# Fitting a nanobody to a Burkholderia DUF3717 protein

A cysteine sits at one edge of a helical surface that mixes leucines, glycines and charged side chains. This surface is the site on our target, a DUF3717 domain-containing protein from Burkholderia, and the binder is a 119-residue nanobody. Every structure and outcome here is a computed prediction, not a laboratory measurement.

Target sequence: MPAKVSTVTIEHVETTINSLKAKRRFVAVDIAIEMKLATLGELYGQMLCEHTTAVDLRDLTEEQRRLLTEAA

Starting nanobody: QVQLQESGGGLVQPGGSLRLSCAASGFTFSNYDMYWVRQAPEKGLEWVSTIFDDGSLTYYKDSVKGRFTVSRDNAKNTLYLQMNSLKPEDAAQYYCARYLFGIPDSDYRGQGTQVTVSS

Structure prediction before any mutation:
């Protein structure tokens, strides 16, 4: 676990998505970026519907956790 | 003011198809990612699909992948959901939605359109 993070906020998820969207608009199509966006988009959509403001890192899939705990 | 109006719901048999529409007004539609969500009786809201503001990427809940297709026409300010191979568990009130992170009470969704699946 990163020393500073035991949960991921909806703000963190959104910021990560927006960063990837910005990269996508200015670089050649990259399947890795599209897969990352799909993974995070599913999480974000469900958080919006449930009005969830934070999730425990333990409740994320391995892929979600990796994407949200990587350096920005 | 922001307005979203869903239409196209109805009664279909299992395996049938419906196409939902969502007419948007009161905001710059092309600047917003859009969502389809649904709610069955006595259940919470369930996310169904997302489409990016420019239409370039779509996401789906696993249970609808391959059966549902979200699309948008930014020139007509309209969002669509093509639903094929409908199952009884898809029966719900369907809403299109615009969500804004970080702004209180910024959730916008329409009044919904009912999808009923019965044999």
């Amino acid at each position: 676990m990163p020393a500073k993070v035991s949960t991921v906020t909806i703000e963190h998820v959104e910021t990560t998505i927006n960063s990837l969207k910005a990269k996508r608009r200015f670089v050649a199509v990259d399947i890795a970026i599209e897969m990352k966006l799909a993974t995070l988009g599913e999480l974000y959509g469900q958080m919006l519907c449930e009005h969830t403001t934070a999730v425990d890192l333990r409740d994320l899939t391995e892929e979600q956790r990796r994407l949200l705990t990587e350096a920005a | 003011q922001v307005q979203l109006q869903e239409s196209g719901g109805g009664l279909v048999q299992p395996g049938g198809s419906l196409r939902l529409s969502c007419a948007a007004s009161g905001f710059t539609f092309s600047n917003y990612d859009m969502y389809w969500v649904r709610q069955a009786p006595e259940k919470g809201l369930e996310w169904v699909s997302t489409i990016f503001d420019d239409g370039s990427l779509t996401y789906y809940k696993d249970s609808v992948k391959g059966r549902f297709t979200v699309s948008r026409d930014n020139a007509k300010n309209t969002l669509y959901l093509q639903m094929n191979s409908l199952k009884p568990e898809d029966a719900a009130q369907y809403y299109c939605a615009r969500y804004l992170f970080g702004i209180p009470d910024s959730d916008y969704r329409g009044q919904g359109t009912q999808v009923t699946v019965s044999s």

Numbering runs sequentially along each chain, without an antibody scheme. At the start, the binder's framework residues V37, L45 and W47 gather around that cysteine, target C49, while its three binding loops, CDR1 to CDR3, cover the nearby surface. Each variant adds mutations to the current lead, the best nanobody so far.

## 1. L57F+I103V

Q: Does the L57F+I103V variant gain or lose predicted affinity for the target?

A: It gains predicted affinity and becomes the current lead. In CDR2, L57 touches only target L37, whereas F57 also reaches target R24 and E34. CDR3 position 103 has no steady contact before or after, and binder L45 gains a backbone hydrogen bond to target Q46. The ring's broader packing is the likelier cause, though the mutations are not tested separately.

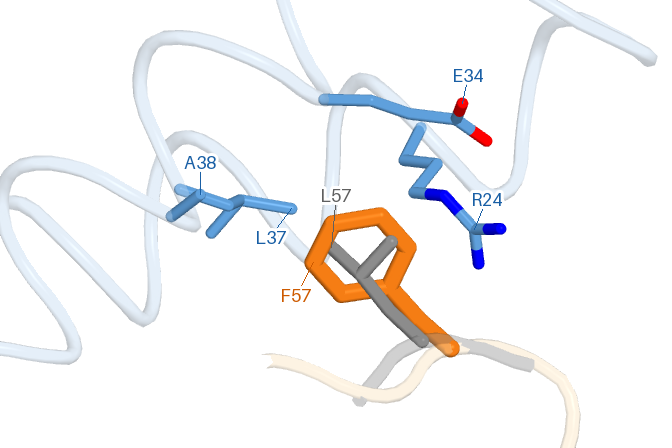
L57F, with the old side chain in gray, the new one in orange, and target R24, E34, L37 and A38 in blue. These views use one predicted model apiece and draw its polar contacts as dashes; some don't hold up in repeat predictions, and the text doesn't count them.

## 2. F57Y+Y99I

Q: With F57Y+Y99I, would you expect a stronger or weaker binder?

A: Much weaker, by prediction. One mutation adds a hydroxyl to the ring lying against target R24, E34 and L37; the other removes a CDR3 ring from target L48. The variant cannot be placed reliably on the target, so its contacts offer no explanation.

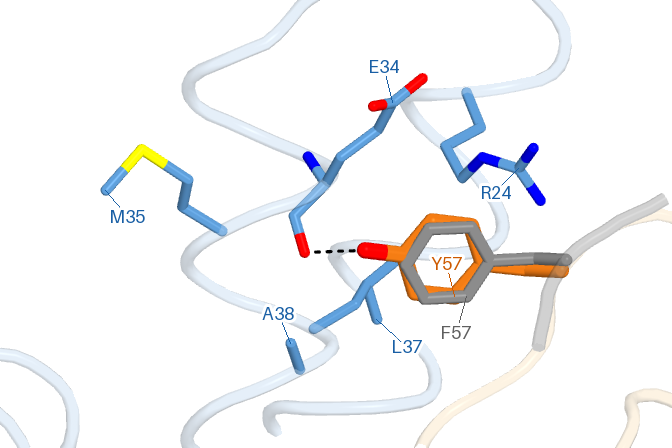
F57Y beside target R24, E34, L37 and A38.

## 3. Y59W+Y99Q

Q: Is Y59W+Y99Q predicted to bind more strongly or more weakly than the current lead?

A: More weakly, with no dependable modelled pose. CDR2's Y59 rests on target A38 and G41, where tryptophan may be too bulky. Glutamine at binder position 99 also offers less nonpolar surface to target L48.

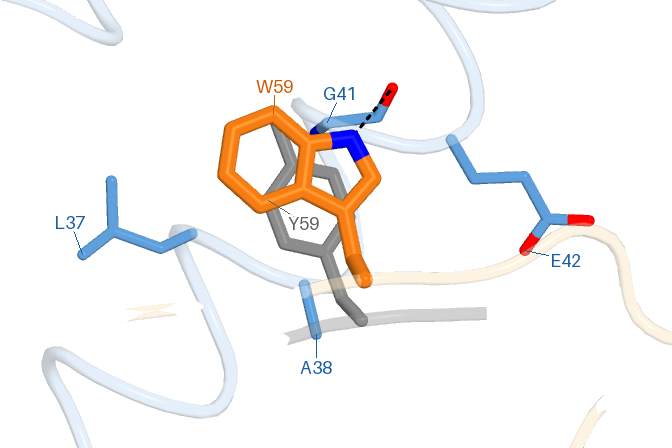
Y59W beside target L37, A38, G41 and E42.

## 4. D53Y+D54E

Q: Does D53Y+D54E cost us anything in predicted binding?

A: Yes, predicted binding falls. Neither CDR2 aspartate holds a steady contact in the current lead, although D53 pairs with target R25 in the starting design. The variant's placement is uncertain, and direct contacts do not explain the loss.

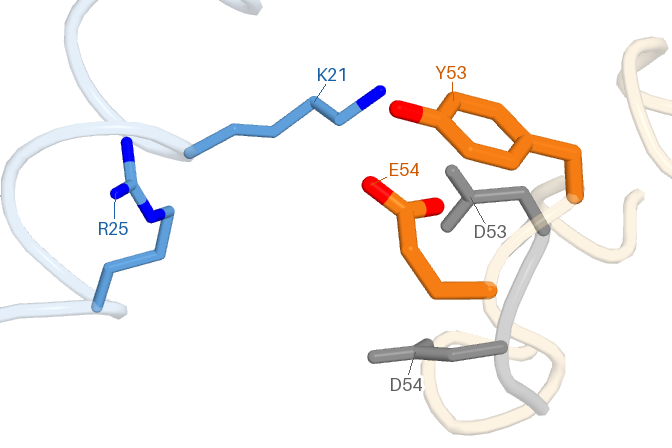
D53Y+D54E with target K21 and R25.

## 5. Y35F+F57M

Q: Would you say Y35F+F57M hurts or helps predicted binding?

A: It hurts badly, and the prediction settles on no clear pose. Y35 in CDR1, which packs against target L48, loses only its hydroxyl, while binder F57 trades a rigid ring for a flexible chain. Either change could loosen the fit.

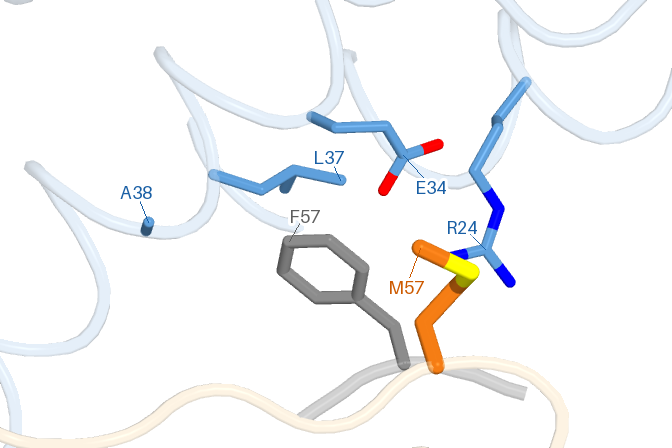
F57M beside target R24, E34, L37 and A38.

## 6. Y35V+S56W

Q: Would Y35V+S56W hurt how this binder sticks to the target?

A: Yes, it is predicted to hurt greatly. CDR2's S56 forms hydrogen bonds with target R24, including a backbone bond, and tryptophan may not fit that arrangement. Valine at binder position 35 may fall short of target L48. Without a reliable pose, both remain inferences.

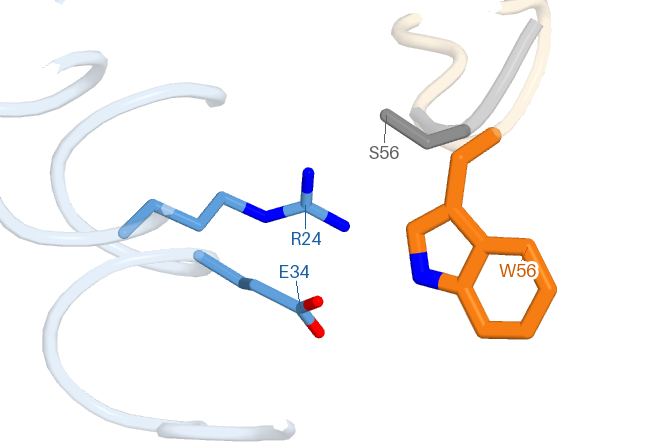
S56W laid onto the earlier design's pose, with target R24 and E34.

## 7. F57L+F101I

Q: Does the F57L+F101I variant gain or lose predicted affinity?

A: It loses predicted affinity, and its position on the target is unclear. CDR3's F101 only grazes target E11 and E14, whereas binder F57 packs against target R24, E34 and L37. Undoing L57F is therefore a plausible cause, though F101I may contribute.

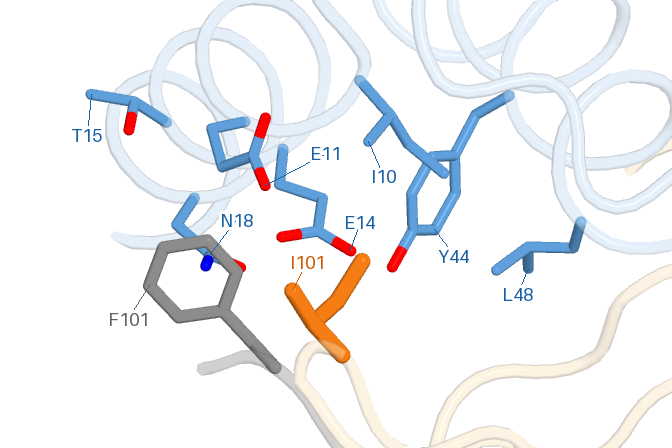
F101I laid onto the earlier design's pose, with target residues including E11, E14 and Y44.

## 8. F57H+Y59L

Q: If we make F57H+Y59L, should the result be a stronger or weaker binder?

A: Far weaker in the prediction, with no trustworthy pose. These two CDR2 rings cover a patch that includes target L37, A38 and G41. A smaller, more polar histidine and a branched leucine may cover this nonpolar surface less well.

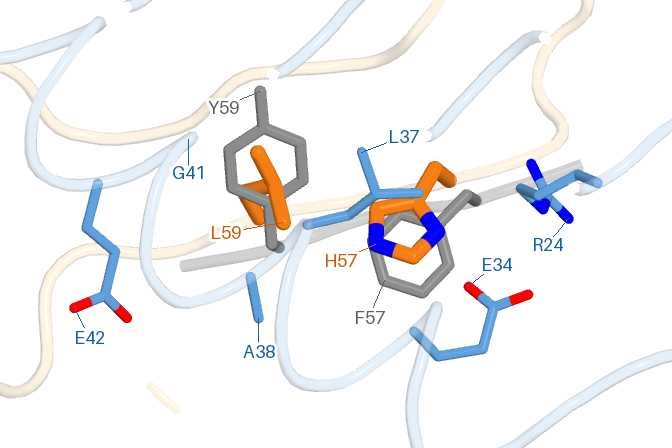
F57H+Y59L with target R24, E34, L37, A38, G41 and E42.

## 9. Y59S+F101P

Q: Is Y59S+F101P a stronger or weaker predicted binder than the current lead?

A: Stronger, by prediction, so both mutations carry forward. S59 gives up the tyrosine's packing on target A38 and G41, while binder F57 picks up target A38 and leaves target R24. Where F101 only brushes the surface, P101 sits against target E14 and Y44. Proline restricts the backbone and may steady CDR3, and serine may make room for F57, but their effects cannot be separated.

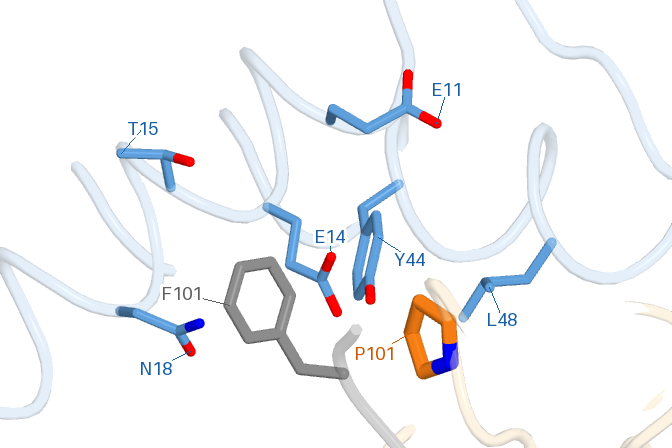
F101P with target residues including E11, E14, N18 and Y44.

## 10. Y35L+P101N

Q: Does Y35L+P101N carry any cost in predicted binding?

A: Yes, the predicted cost is large. The variant removes the aromatic ring beside target L48 and puts a flexible, polar residue where proline meets target E14 and Y44. Packing could suffer at both places, but no firm pose emerges to confirm it.

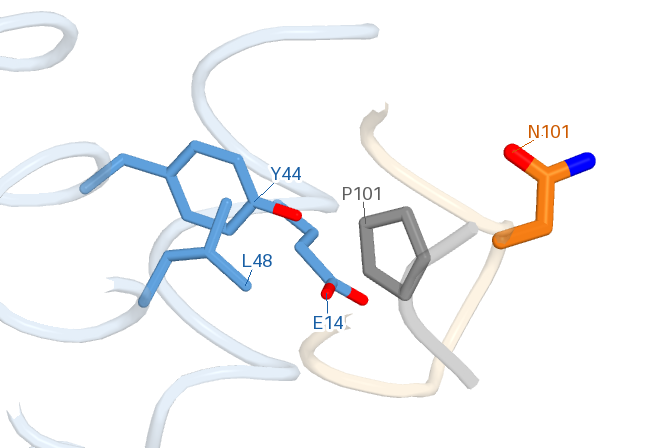
P101N beside target E14, Y44 and L48.

## 11. F57L+P101I

Q: Do you expect F57L+P101I to hurt or help binding?

A: It hurts predicted binding severely and leaves the pose unresolved. Leucine may not span target E34, L37 and A38 as binder F57 does. Isoleucine keeps binder position 101 nonpolar but releases proline's constraint on the loop.

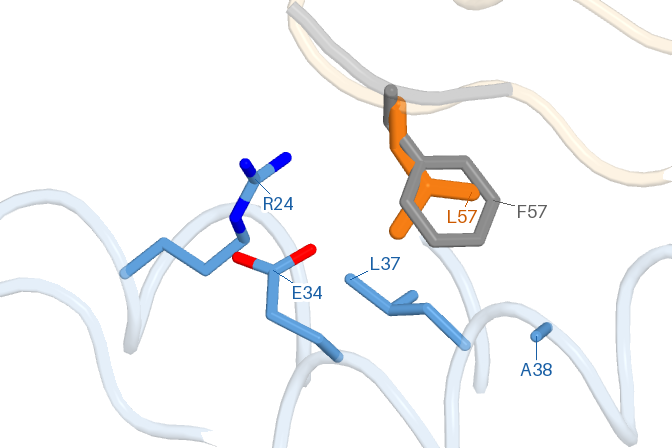
F57L beside target R24, E34, L37 and A38.

## 12. Y35L+F57W

Q: Would Y35L+F57W weaken the binder's hold on the target?

A: Yes, a large loss is predicted, with no reliable placement. Tryptophan keeps binder position 57 aromatic but may crowd target L37 and A38. However, Y35L also appears in variant 10, so lost packing on target L48 could account for both results.

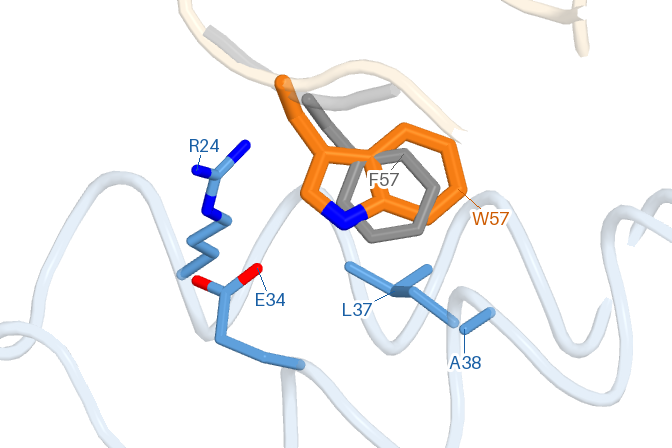
F57W beside target R24, E34, L37 and A38.

## 13. F57Y+Y99I

Q: With S59 and P101 now in the binder, does F57Y+Y99I gain or lose predicted affinity?

A: It loses a great deal of predicted affinity, as in variant 2, and again lacks a clear pose. Binder Y99 now touches both target L48 and C49, which isoleucine may not reach. The hydroxyl added at binder position 57 could also be costly to bury.

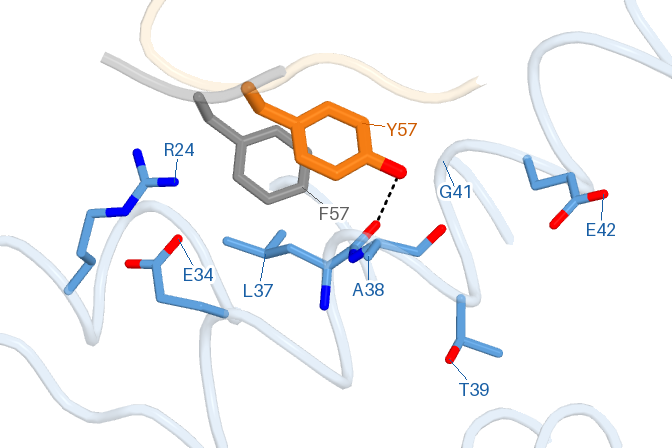
F57Y with target residues including E34, L37, A38 and G41.

## 14. D33E+P101V

Q: With D33E+P101V, would you predict a stronger or weaker binder?

A: Neither; predicted binding is comparable, and the current lead stays. In CDR1, E33 preserves the salt bridge that D33 makes with target K21, suggesting that either acid can serve. V101 retains proline's packing on target E14 but loses target Y44.

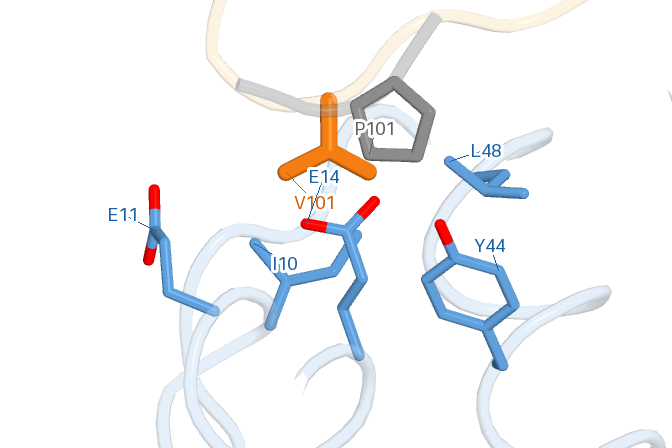
P101V with target I10, E11, E14, Y44 and L48.

## 15. F57L+Y99R

Q: Should F57L+Y99R bind more strongly or more weakly than the current lead?

A: Much more weakly, according to the prediction. The binder gives up one ring on target E34, L37 and A38, and another on target L48 and C49. With the pose uncertain, this variant alone cannot tell us which loss matters.

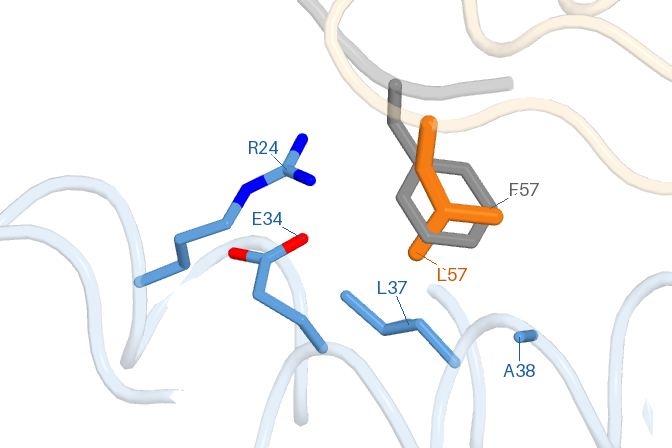
F57L with target R24, E34, L37 and A38.

## 16. F52K+F57N

Q: Does F52K+F57N cost us any predicted binding?

A: Yes, predicted binding drops sharply, and no convincing pose remains. Both CDR2 phenylalanines press on target L37, and F52 also lies against target K21. Polar replacements probably uncover that leucine, while the new lysine may repel target K21.

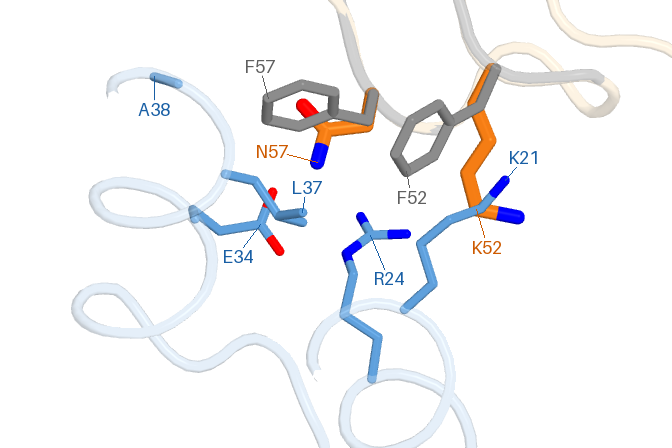
F52K+F57N laid onto the earlier design's pose, with target K21, R24, E34, L37 and A38.

## 17. F57V+S59Y

Q: Would you say F57V+S59Y helps or hurts predicted binding?

A: It hurts greatly, and the predicted placement is unreliable. Binder S59 has no steady contact to lose, and earlier leads accommodate tyrosine there. That points tentatively to valine being too short to replace F57 across target E34, L37 and A38.

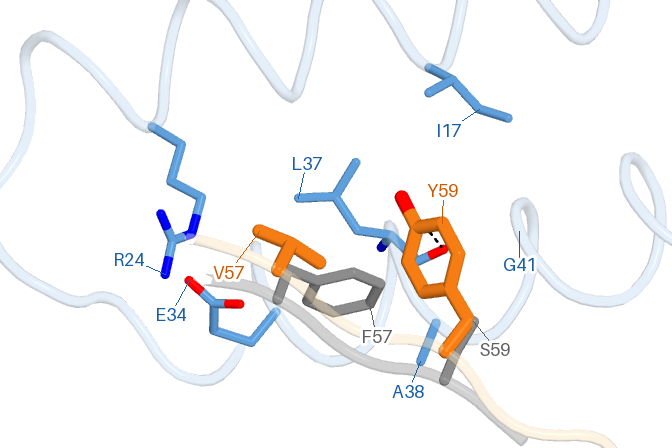
F57V+S59Y with target residues including E34, L37, A38 and G41.

## 18. Y99R+L100K

Q: Would Y99R+L100K hurt how this binder sticks to the target?

A: No, it is predicted to help greatly, and it becomes the current lead. R99 loses tyrosine's contact with target C49 but keeps target L48, adding a salt bridge to target E14 and a hydrogen bond to target Y44. Binder P101 and G102 gain backbone hydrogen bonds to target N18 and E14, respectively.

Arginine seems well suited here because its long stem can pack while its charged tip pairs with polar groups. Binder position 100 makes no steady contact either way, although lysine could help indirectly. The contrast with variant 15 suggests that R99 needs F57, K100 or both.

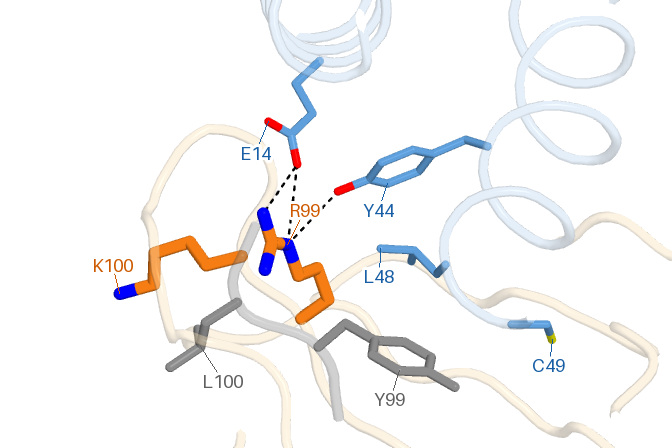
Y99R+L100K beside target E14, Y44, L48 and C49.

## What this target wants from a binder

Variant 18 is the best design overall, carrying L57F+Y59S+Y99R+L100K+F101P+I103V. Its predicted binding is far better than that of the starting nanobody, though confidence in the modelled interface is only moderate.

Final nanobody: QVQLQESGGGLVQPGGSLRLSCAASGFTFSNYDMYWVRQAPEKGLEWVSTIFDDGSFTSYKDSVKGRFTVSRDNAKNTLYLQMNSLKPEDAAQYYCARRKPGVPDSDYRGQGTQVTVSS

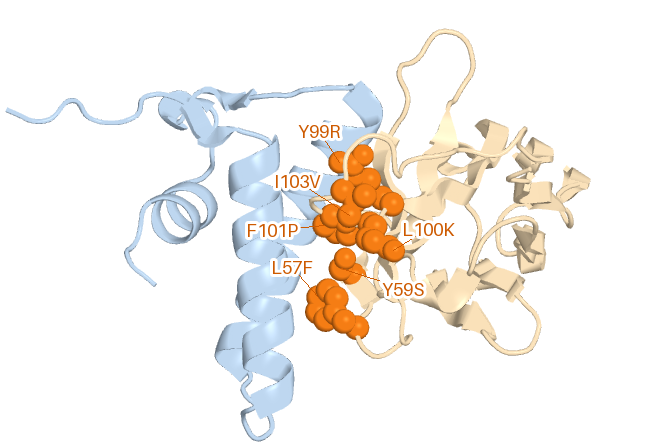
The final complex, with the target in pale blue, the binder in pale orange, and side chains that differ from the start as orange spheres.

The predictions favor phenylalanines at binder positions 52 and 57 around target L37, tyrosine at 35 against target L48, and framework V37, L45 and W47 along the helix bearing target C49. Beside this packing, they favor an acid at binder 33 for target K21 and serine at 56 for target R24. Binder position 59 can be small.

In CDR3, they favor R99 alongside K100, with the arginine reaching target E14, Y44 and L48. A compact nonpolar residue appears to suit binder position 101: proline is retained, and valine is tolerated together with D33E.

The predictions argue against replacing binder F57 or Y35, even conservatively. Every such variant fares worse, although each carries a second mutation. The same caveat applies to avoiding isoleucine or glutamine at 99, tryptophan at 56 or 59, lysine at 52, and the D53Y and D54E mutations. Overall, they favor keeping aromatic cover over the target's leucines while pairing the charges around them.